Side-chain substitutions in a minibinder against YaeQ

The starting design is a 64-residue minibinder that lays two helices and their connecting loop across strands and loops of the YaeQ protein from Spongiibacter. Nothing here comes from experiment: the structures and the effects on binding are all computational predictions.

Target sequence: MALTATVFKASLDISDLRRHHYQHYAFTIARHPSETDERMMLRLLAFALFAHQDLEFTRGISDTDEPDLWLKAPSGEIELWVELGNPSSKRLRRARSLASKIMVVSYGGRTAEQWWLENERELRGFKSLSLIEIAQTESQALAEMAQRNMRLQFTLDEDSIWVSDQNTSLEIQAQLRLGDWAI

Starting design: MSDAEKLAKALLKNLEMNSDPGMIKLVAYQLEKIKDDPDAKKAVKEEFKDNPIAKELAEKYLDQ

Along the binder's first helix, Asp3 rests against target His20, Lys6 and Ala10 against Tyr22, and Leu7 against Leu17. Binder Lys13 pairs with target Asp13, Asn14 hydrogen-bonds to Gln153 and Thr155, and Met17 covers a patch around Gln153. From the binder's loop, Asn18 and Asp20 hydrogen-bond to target Asp165 and Ser169, respectively. The second helix sets Lys25 and Leu26 against target Trp162, while its Tyr29, Gln30 and Lys33 face the target's acidic stretch from Asp157 to Asp159. Each variant is made from and compared with the current lead, initially this design.

1. What does p.Lys6Gln do in the first helix? Predicted affinity falls. Lys6 lies against target Tyr22, and lysine's long, positively charged side chain may suit that aromatic ring better than a shorter amide does. The variant cannot be placed reliably on the target, so this remains an inference.

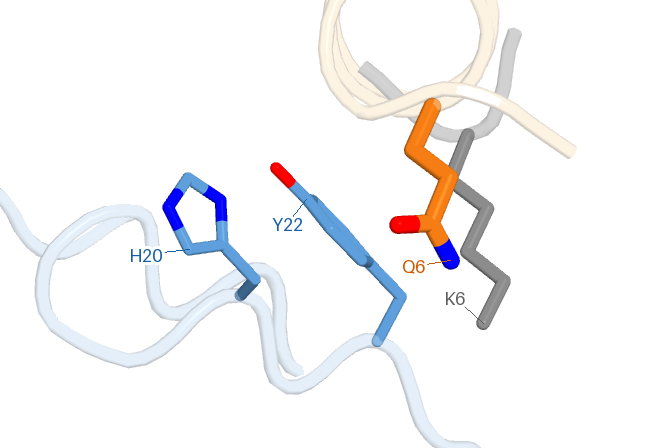
Binder substitution p.Lys6Gln, with the old side chain in gray, the new one in orange, and target His20 and Tyr22 in blue. Each close-up shows one of several predicted models, with close polar atoms joined by dashes; the text goes by what most predictions agree on, which may be fewer bonds.

2. Does removing a negative charge near the start of that helix, through p.Asp3Asn, matter? It is predicted to be harmless, with no real gain, and the current lead stays. Asparagine meets target His20 as aspartate does, suggesting that this contact needs no charge. Elsewhere, binder Met17 loses touch with target Ser164.

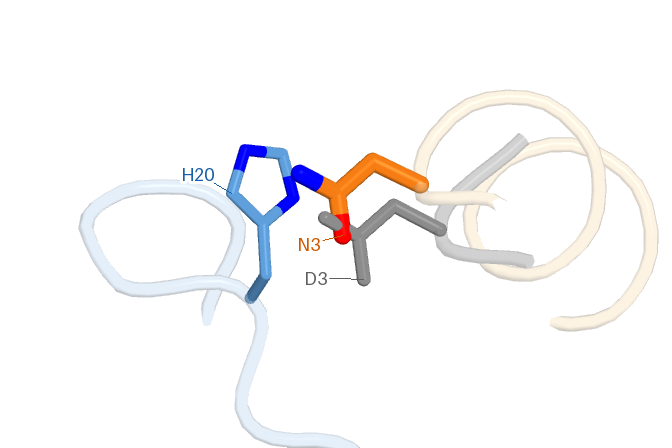
Binder p.Asp3Asn beside target His20.

3. How does the second helix take p.Leu26Glu? The calculation strongly disfavors it. Leu26 sits against target Thr155 and Trp162, whereas the variant has no dependable placement. Glutamate would probably have to shed water there without a positive partner to compensate.

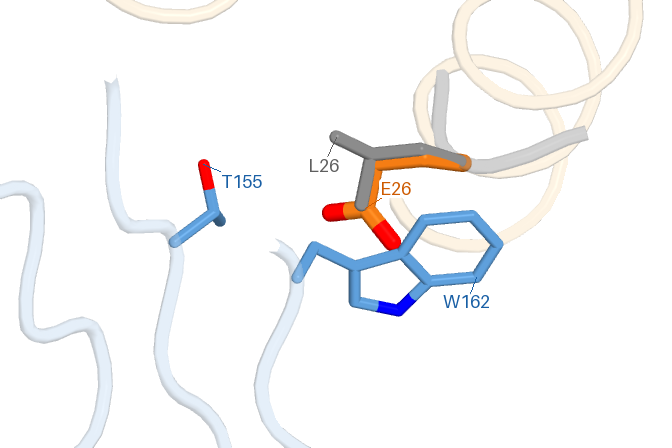
Binder p.Leu26Glu, overlaid on the earlier design's pose, with target Thr155 and Trp162.

4. What comes of adding bulk to the first helix with p.Ala10Ile? Predicted affinity is about unchanged, and the substitution is not kept. Isoleucine retains alanine's contact with target Tyr22 and also reaches Ser15. However, binder Asp3 loses target His20 and binder Gln30 loses target Leu17, so gains and losses may cancel.

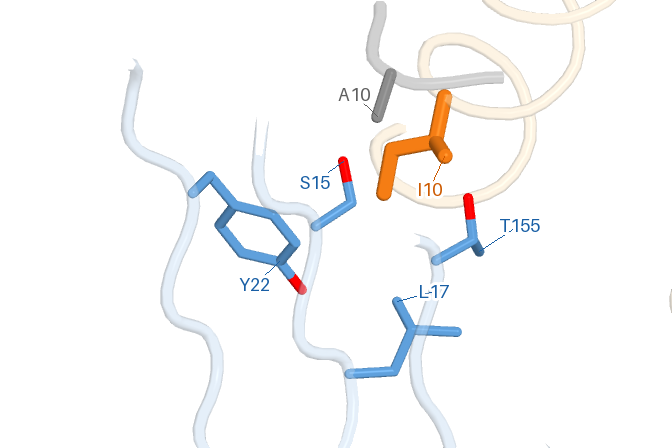
Binder p.Ala10Ile among target Ser15, Leu17, Tyr22 and Thr155.

5. Would a positive charge, p.Leu26Arg, suit the second helix? Predicted affinity falls steeply. Leucine's fit against target Thr155 and Trp162 gives way to a complex too uncertain to interpret. Since both charges fare badly, the likely requirement is a nonpolar side chain.

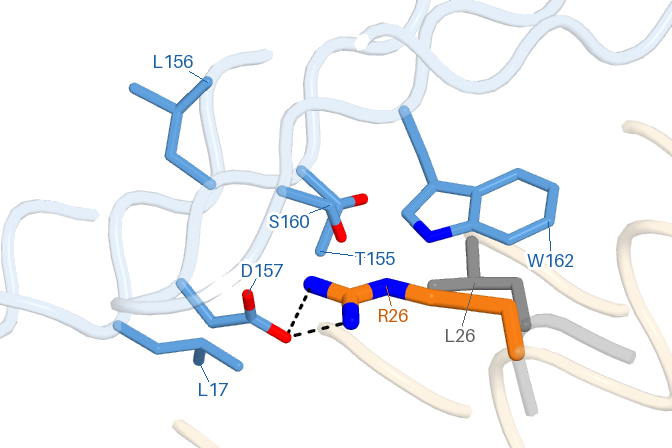
Binder p.Leu26Arg with nearby target residues, including Thr155, Asp157 and Trp162.

6. What if the first helix takes p.Lys6Tyr, p.Ala10Val and p.Lys13Glu together? The combination is computed to be highly unfavorable. In the current lead, Lys6 and Ala10 touch target Tyr22, and Lys13 forms a salt bridge with target Asp13. Glutamate could repel that aspartate, but with three substitutions and no trustworthy model of the complex, the cause stays open.

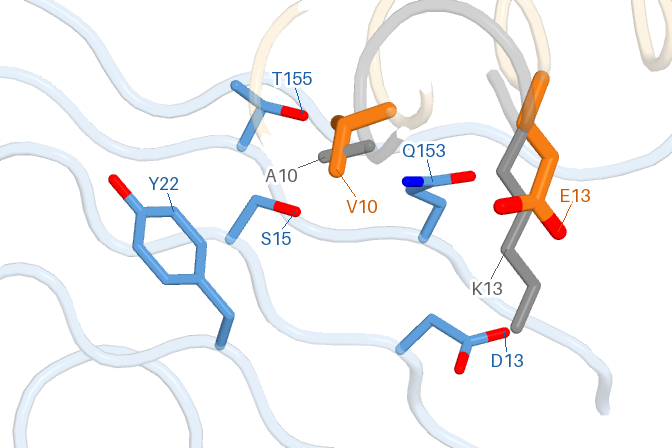
Binder p.Lys13Glu and p.Ala10Val with target Asp13, Ser15, Tyr22, Gln153 and Thr155.

7. How do p.Asp3Asn, p.Lys6Leu and p.Lys33Met fare across the two helices? They are predicted to be very harmful. The original residues meet target His20, Tyr22 and the Asp157–Glu158 pair, respectively; where their replacements sit is unclear. Because p.Asp3Asn is neutral alone, suspicion falls on the lost lysines, and methionine cannot reproduce the salt bridges of Lys33.

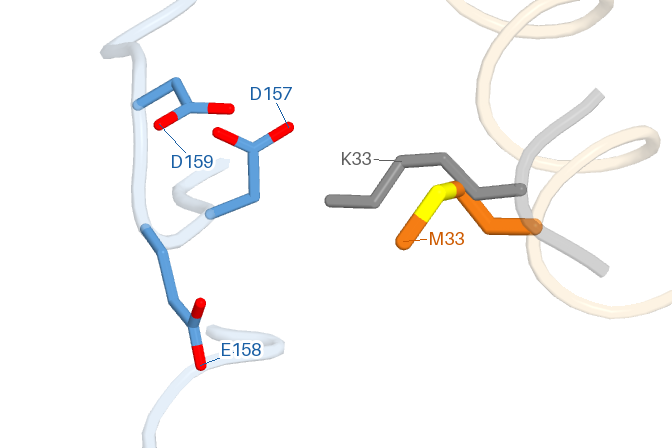
Binder p.Lys33Met near target Asp157, Glu158 and Asp159.

8. What follows from shortening a second-helix side chain with p.Lys25Thr? The variant is disfavored by the calculation. Lys25 lies along target Trp162 and ends in a salt bridge to Glu171. Threonine only grazes the ring and makes no bridge, so both reach and charge seem useful. Binder Met17 also loses target Ser164.

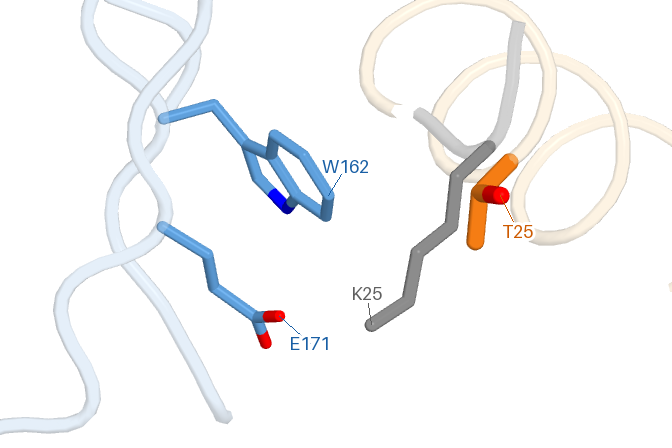
Binder p.Lys25Thr with target Trp162 and Glu171.

9. Where do p.Leu7Ala, p.Lys13Arg and p.Asn14Met, all in the first helix, leave the design? Predicted affinity falls sharply, and no reliable arrangement emerges. Alanine offers target Leu17 less surface than leucine, and methionine lacks asparagine's amide for hydrogen bonding to target Thr155. Arginine could in principle still pair with target Asp13, but the individual effects cannot be separated.

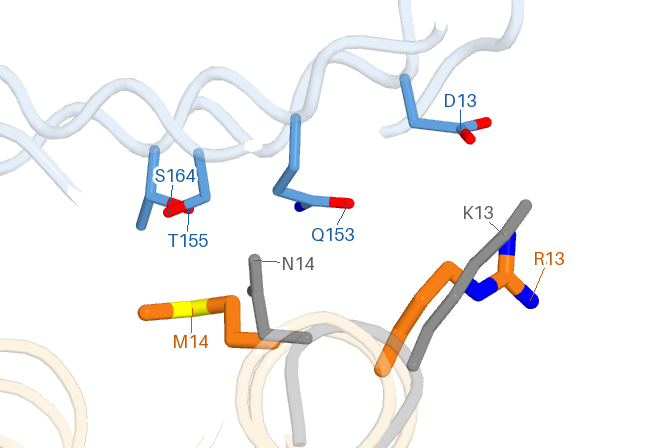
Binder p.Asn14Met and p.Lys13Arg with target Asp13, Gln153, Thr155 and Ser164.

10. What does an aromatic ring, p.Met17Phe, do at the end of the first helix? Predicted affinity rises, and this variant becomes the current lead. Phenylalanine covers the same target residues as methionine: Arg151, Gln153, Ser164, Asp165 and Gln166. Its flat, rigid ring may fit this polar surface more snugly. Nearby, binder Asp20 gains close contact with target Thr168 and Ser169.

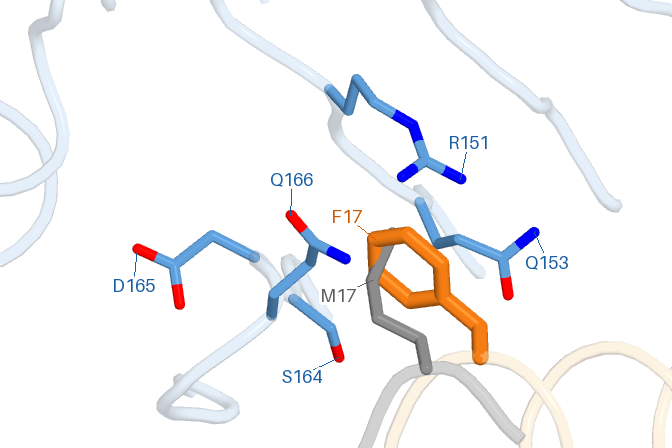
Binder p.Met17Phe with target Arg151, Gln153, Ser164, Asp165 and Gln166.

11. How does p.Leu26Met fare in the second helix? It is favored by the calculation and joins Phe17 in the current lead. Methionine meets target Thr155 and Trp162 just as leucine does, so the contacts alone do not explain the gain. Perhaps its flexible chain follows the surface more closely while remaining nonpolar, unlike glutamate and arginine.

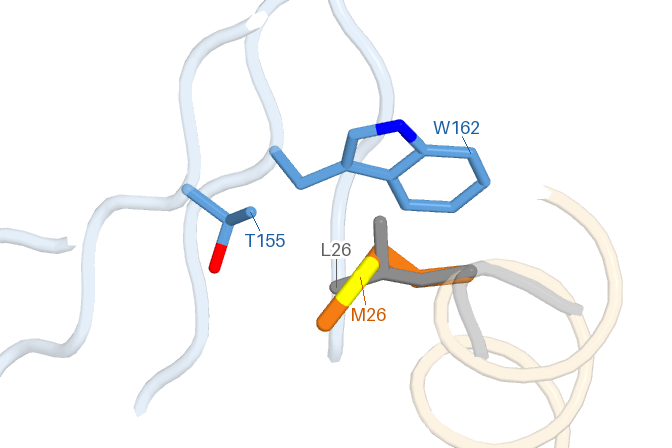
Binder p.Leu26Met against target Thr155 and Trp162.

12. What happens when p.Lys6Gln accompanies p.Ser19Pro in the loop and p.Met23Ile in the second helix? The set is computed to be very unfavorable. In the current lead, Lys6 touches target Tyr22, Ser19 has no lasting partner, and the Met23 backbone hydrogen-bonds to target Ser169. The variant's position is unresolved. Its p.Lys6Gln is already disfavored alone, and proline might additionally distort the loop.

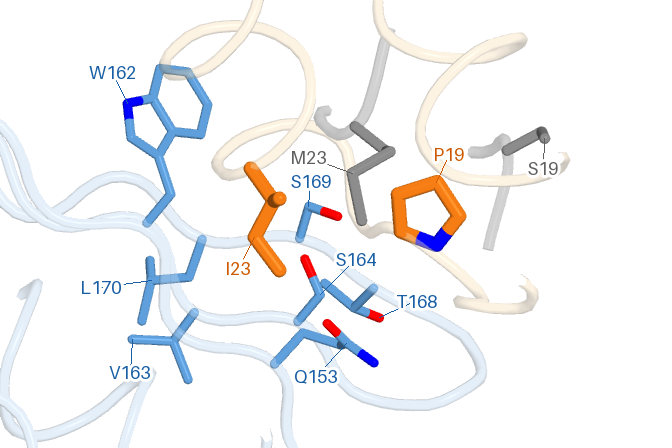
Binder p.Met23Ile and p.Ser19Pro, overlaid on the earlier design's pose, with target residues including Trp162, Ser164 and Ser169.

13. And what of p.Asp3Asn and p.Ala10Gly in the first helix, with p.Ile34Tyr in the second? The calculation heavily disfavors them. Asn3 keeps target His20, but Gly10 gives up target Tyr22 and merely brushes Ser15. Tyr34, replacing a residue with no consistent contact, hardly reaches target Leu17. Glycine may also loosen the helix, though its effect is not isolated.

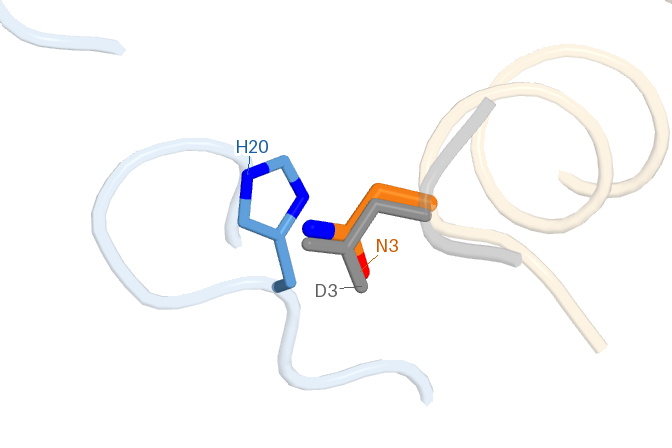
Binder p.Asp3Asn next to target His20.

14. How does the first helix respond to p.Asp3Glu, p.Lys6Ser and p.Phe17Tyr? Predicted affinity falls a long way. Glu3 and Ser6 still touch target His20 and Tyr22. Tyr17 adds hydrogen bonds to the backbone of target Arg151 and Gln166 but loses Ser164, while binder Asn14 no longer nestles against target Gln153. No single cause stands out, but new hydrogen bonds evidently do not guarantee a better prediction.

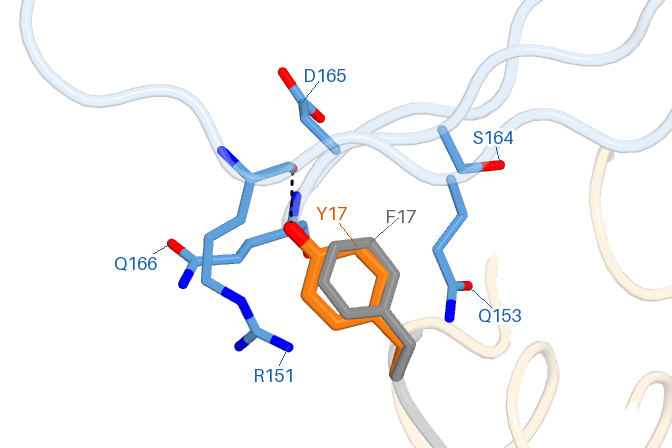
Binder p.Phe17Tyr with target Arg151, Gln153, Ser164, Asp165 and Gln166.

15. What results from combining p.Asp3Asn with p.Tyr29Lys and p.Gln30Ile in the second helix? The set is predicted to be helpful, and all three enter the current lead. Asn3 stays on target His20. Lys29 trades tyrosine's hydrogen bond to target Asp159 for contact with Trp162 and a salt bridge to Glu171. Ile30 gives up a hydrogen bond to target Asp157 but remains against Leu17, and binder Lys33 shifts a salt bridge from target Glu158 to Asp159. With p.Asp3Asn neutral earlier, the gain plausibly reflects better charge pairing or nonpolar matching, though neither is tested alone.

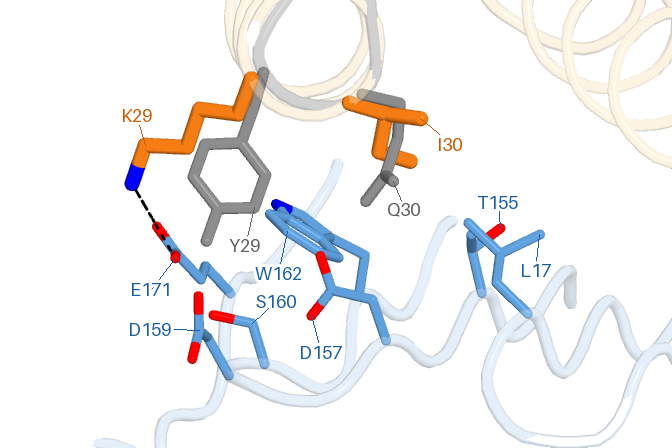
Binder p.Gln30Ile and p.Tyr29Lys with target residues including Leu17, Asp157, Asp159, Trp162 and Glu171.

16. Do p.Phe17Asn, p.Met23Leu and p.Ile30Tyr suit the two helices? Together they are computed to be strongly unfavorable. Asn17 hydrogen-bonds to target Gln153 but lacks the ring's broad coverage. Leu23 exchanges a backbone hydrogen bond to target Ser169 for contact with Trp162, and Tyr30 keeps target Leu17 while adding Asp157 and a hydrogen bond to Glu158. Binder Asn18 and Lys25 lose their links to target Gln166 and Glu171, respectively. Removing Phe17 is a plausible but unproven cause.

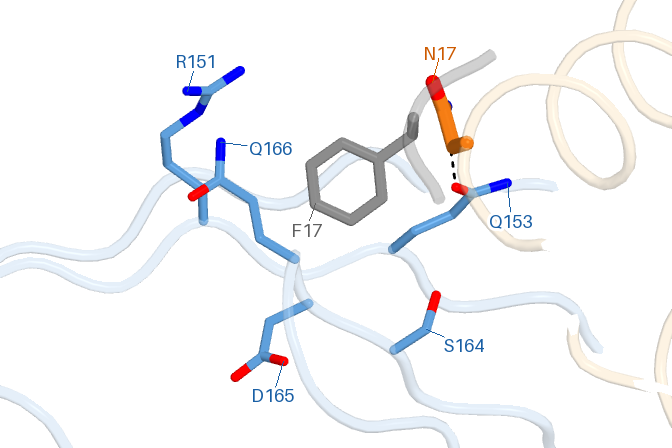
Binder p.Phe17Asn with target Arg151, Gln153, Ser164, Asp165 and Gln166.

17. What does p.Asp20Tyr do in the loop? It is predicted to be harmful. Asp20 rests against target Thr168 and hydrogen-bonds to both the backbone and side chain of Ser169. Tyrosine instead leans on target Asn167, and binder Lys25 loses its bridge to target Glu171. A compact hydrogen-bond acceptor appears to suit this spot better than a large ring.

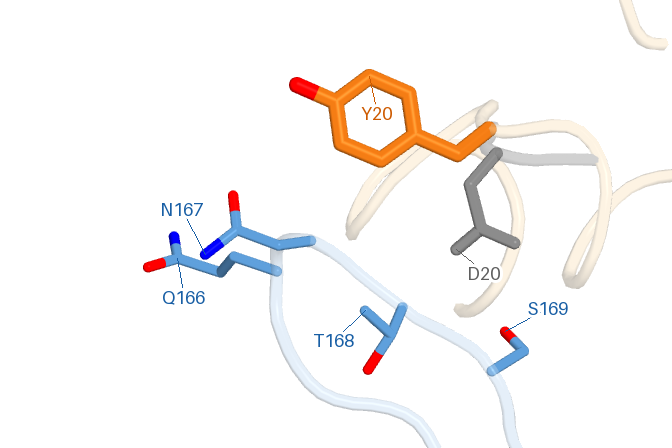
Binder p.Asp20Tyr with target Gln166, Asn167, Thr168 and Ser169.

18. What is the effect of smaller side chains in both helices, through p.Lys6Gly, p.Met26Ala and p.Lys33Ser? Predicted affinity falls greatly. Gly6 scarcely meets target Tyr22, Ala26 keeps target Trp162 but loses Thr155, and Ser33 forfeits the bridges to target Asp157 and Asp159. Binder Lys29 gains a hydrogen bond to target Ser160, but the binder's loop loses contact with target Gln166 and Thr168. The losses probably add up, in unknown shares.

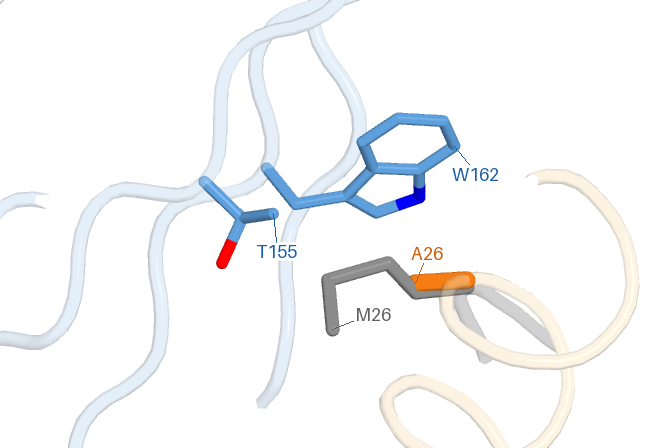
Binder p.Met26Ala with target Thr155 and Trp162.

The best design overall is variant 15, which carries p.Asp3Asn, p.Met17Phe, p.Leu26Met, p.Tyr29Lys and p.Gln30Ile. The calculation favors it over the start by a wide margin and models its interface with confidence.

Final design: MSNAEKLAKALLKNLEFNSDPGMIKMVAKILEKIKDDPDAKKAVKEEFKDNPIAKELAEKYLDQ

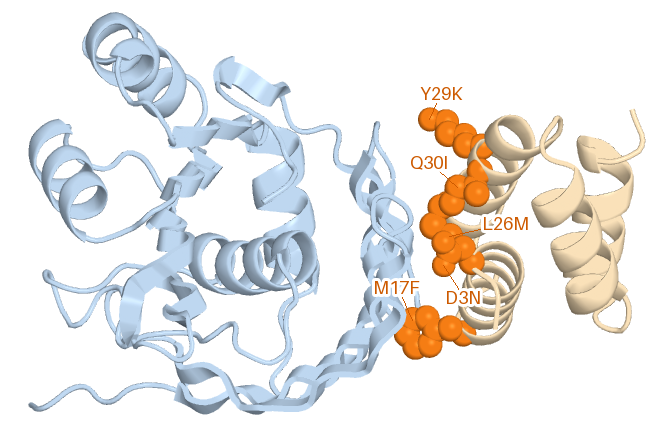
The final complex, with the target in pale blue, the binder in pale orange, and side chains that differ from the start as orange spheres.

What, then, does this target want from a binder? The predictions most clearly favor phenylalanine at binder position 17, over the patch around target Gln153, and a nonpolar residue at binder position 26, preferably methionine, against target Thr155 and Trp162. Single substitutions also support keeping Lys6 beside target Tyr22, Asp20 hydrogen-bonded to target Ser169, and Lys25 paired with target Glu171.

Evidence for other positions comes from combinations and is less direct. It favors binder lysines at 13, 29 and 33 facing the target's acidic residues, Asn14 hydrogen-bonding to target Gln153 and Thr155, and nonpolar Leu7 and Ile30 against target Leu17. There is some latitude at binder position 3, for aspartate or asparagine, and at 10, for alanine or isoleucine.

The predictions argue most directly against a charge at binder position 26, and also against glutamine at 6, tyrosine at 20 and threonine at 25. They further disfavor the combinations that put glycine into the first helix, remove Lys13 or Lys33, or exchange Phe17 for a more polar residue.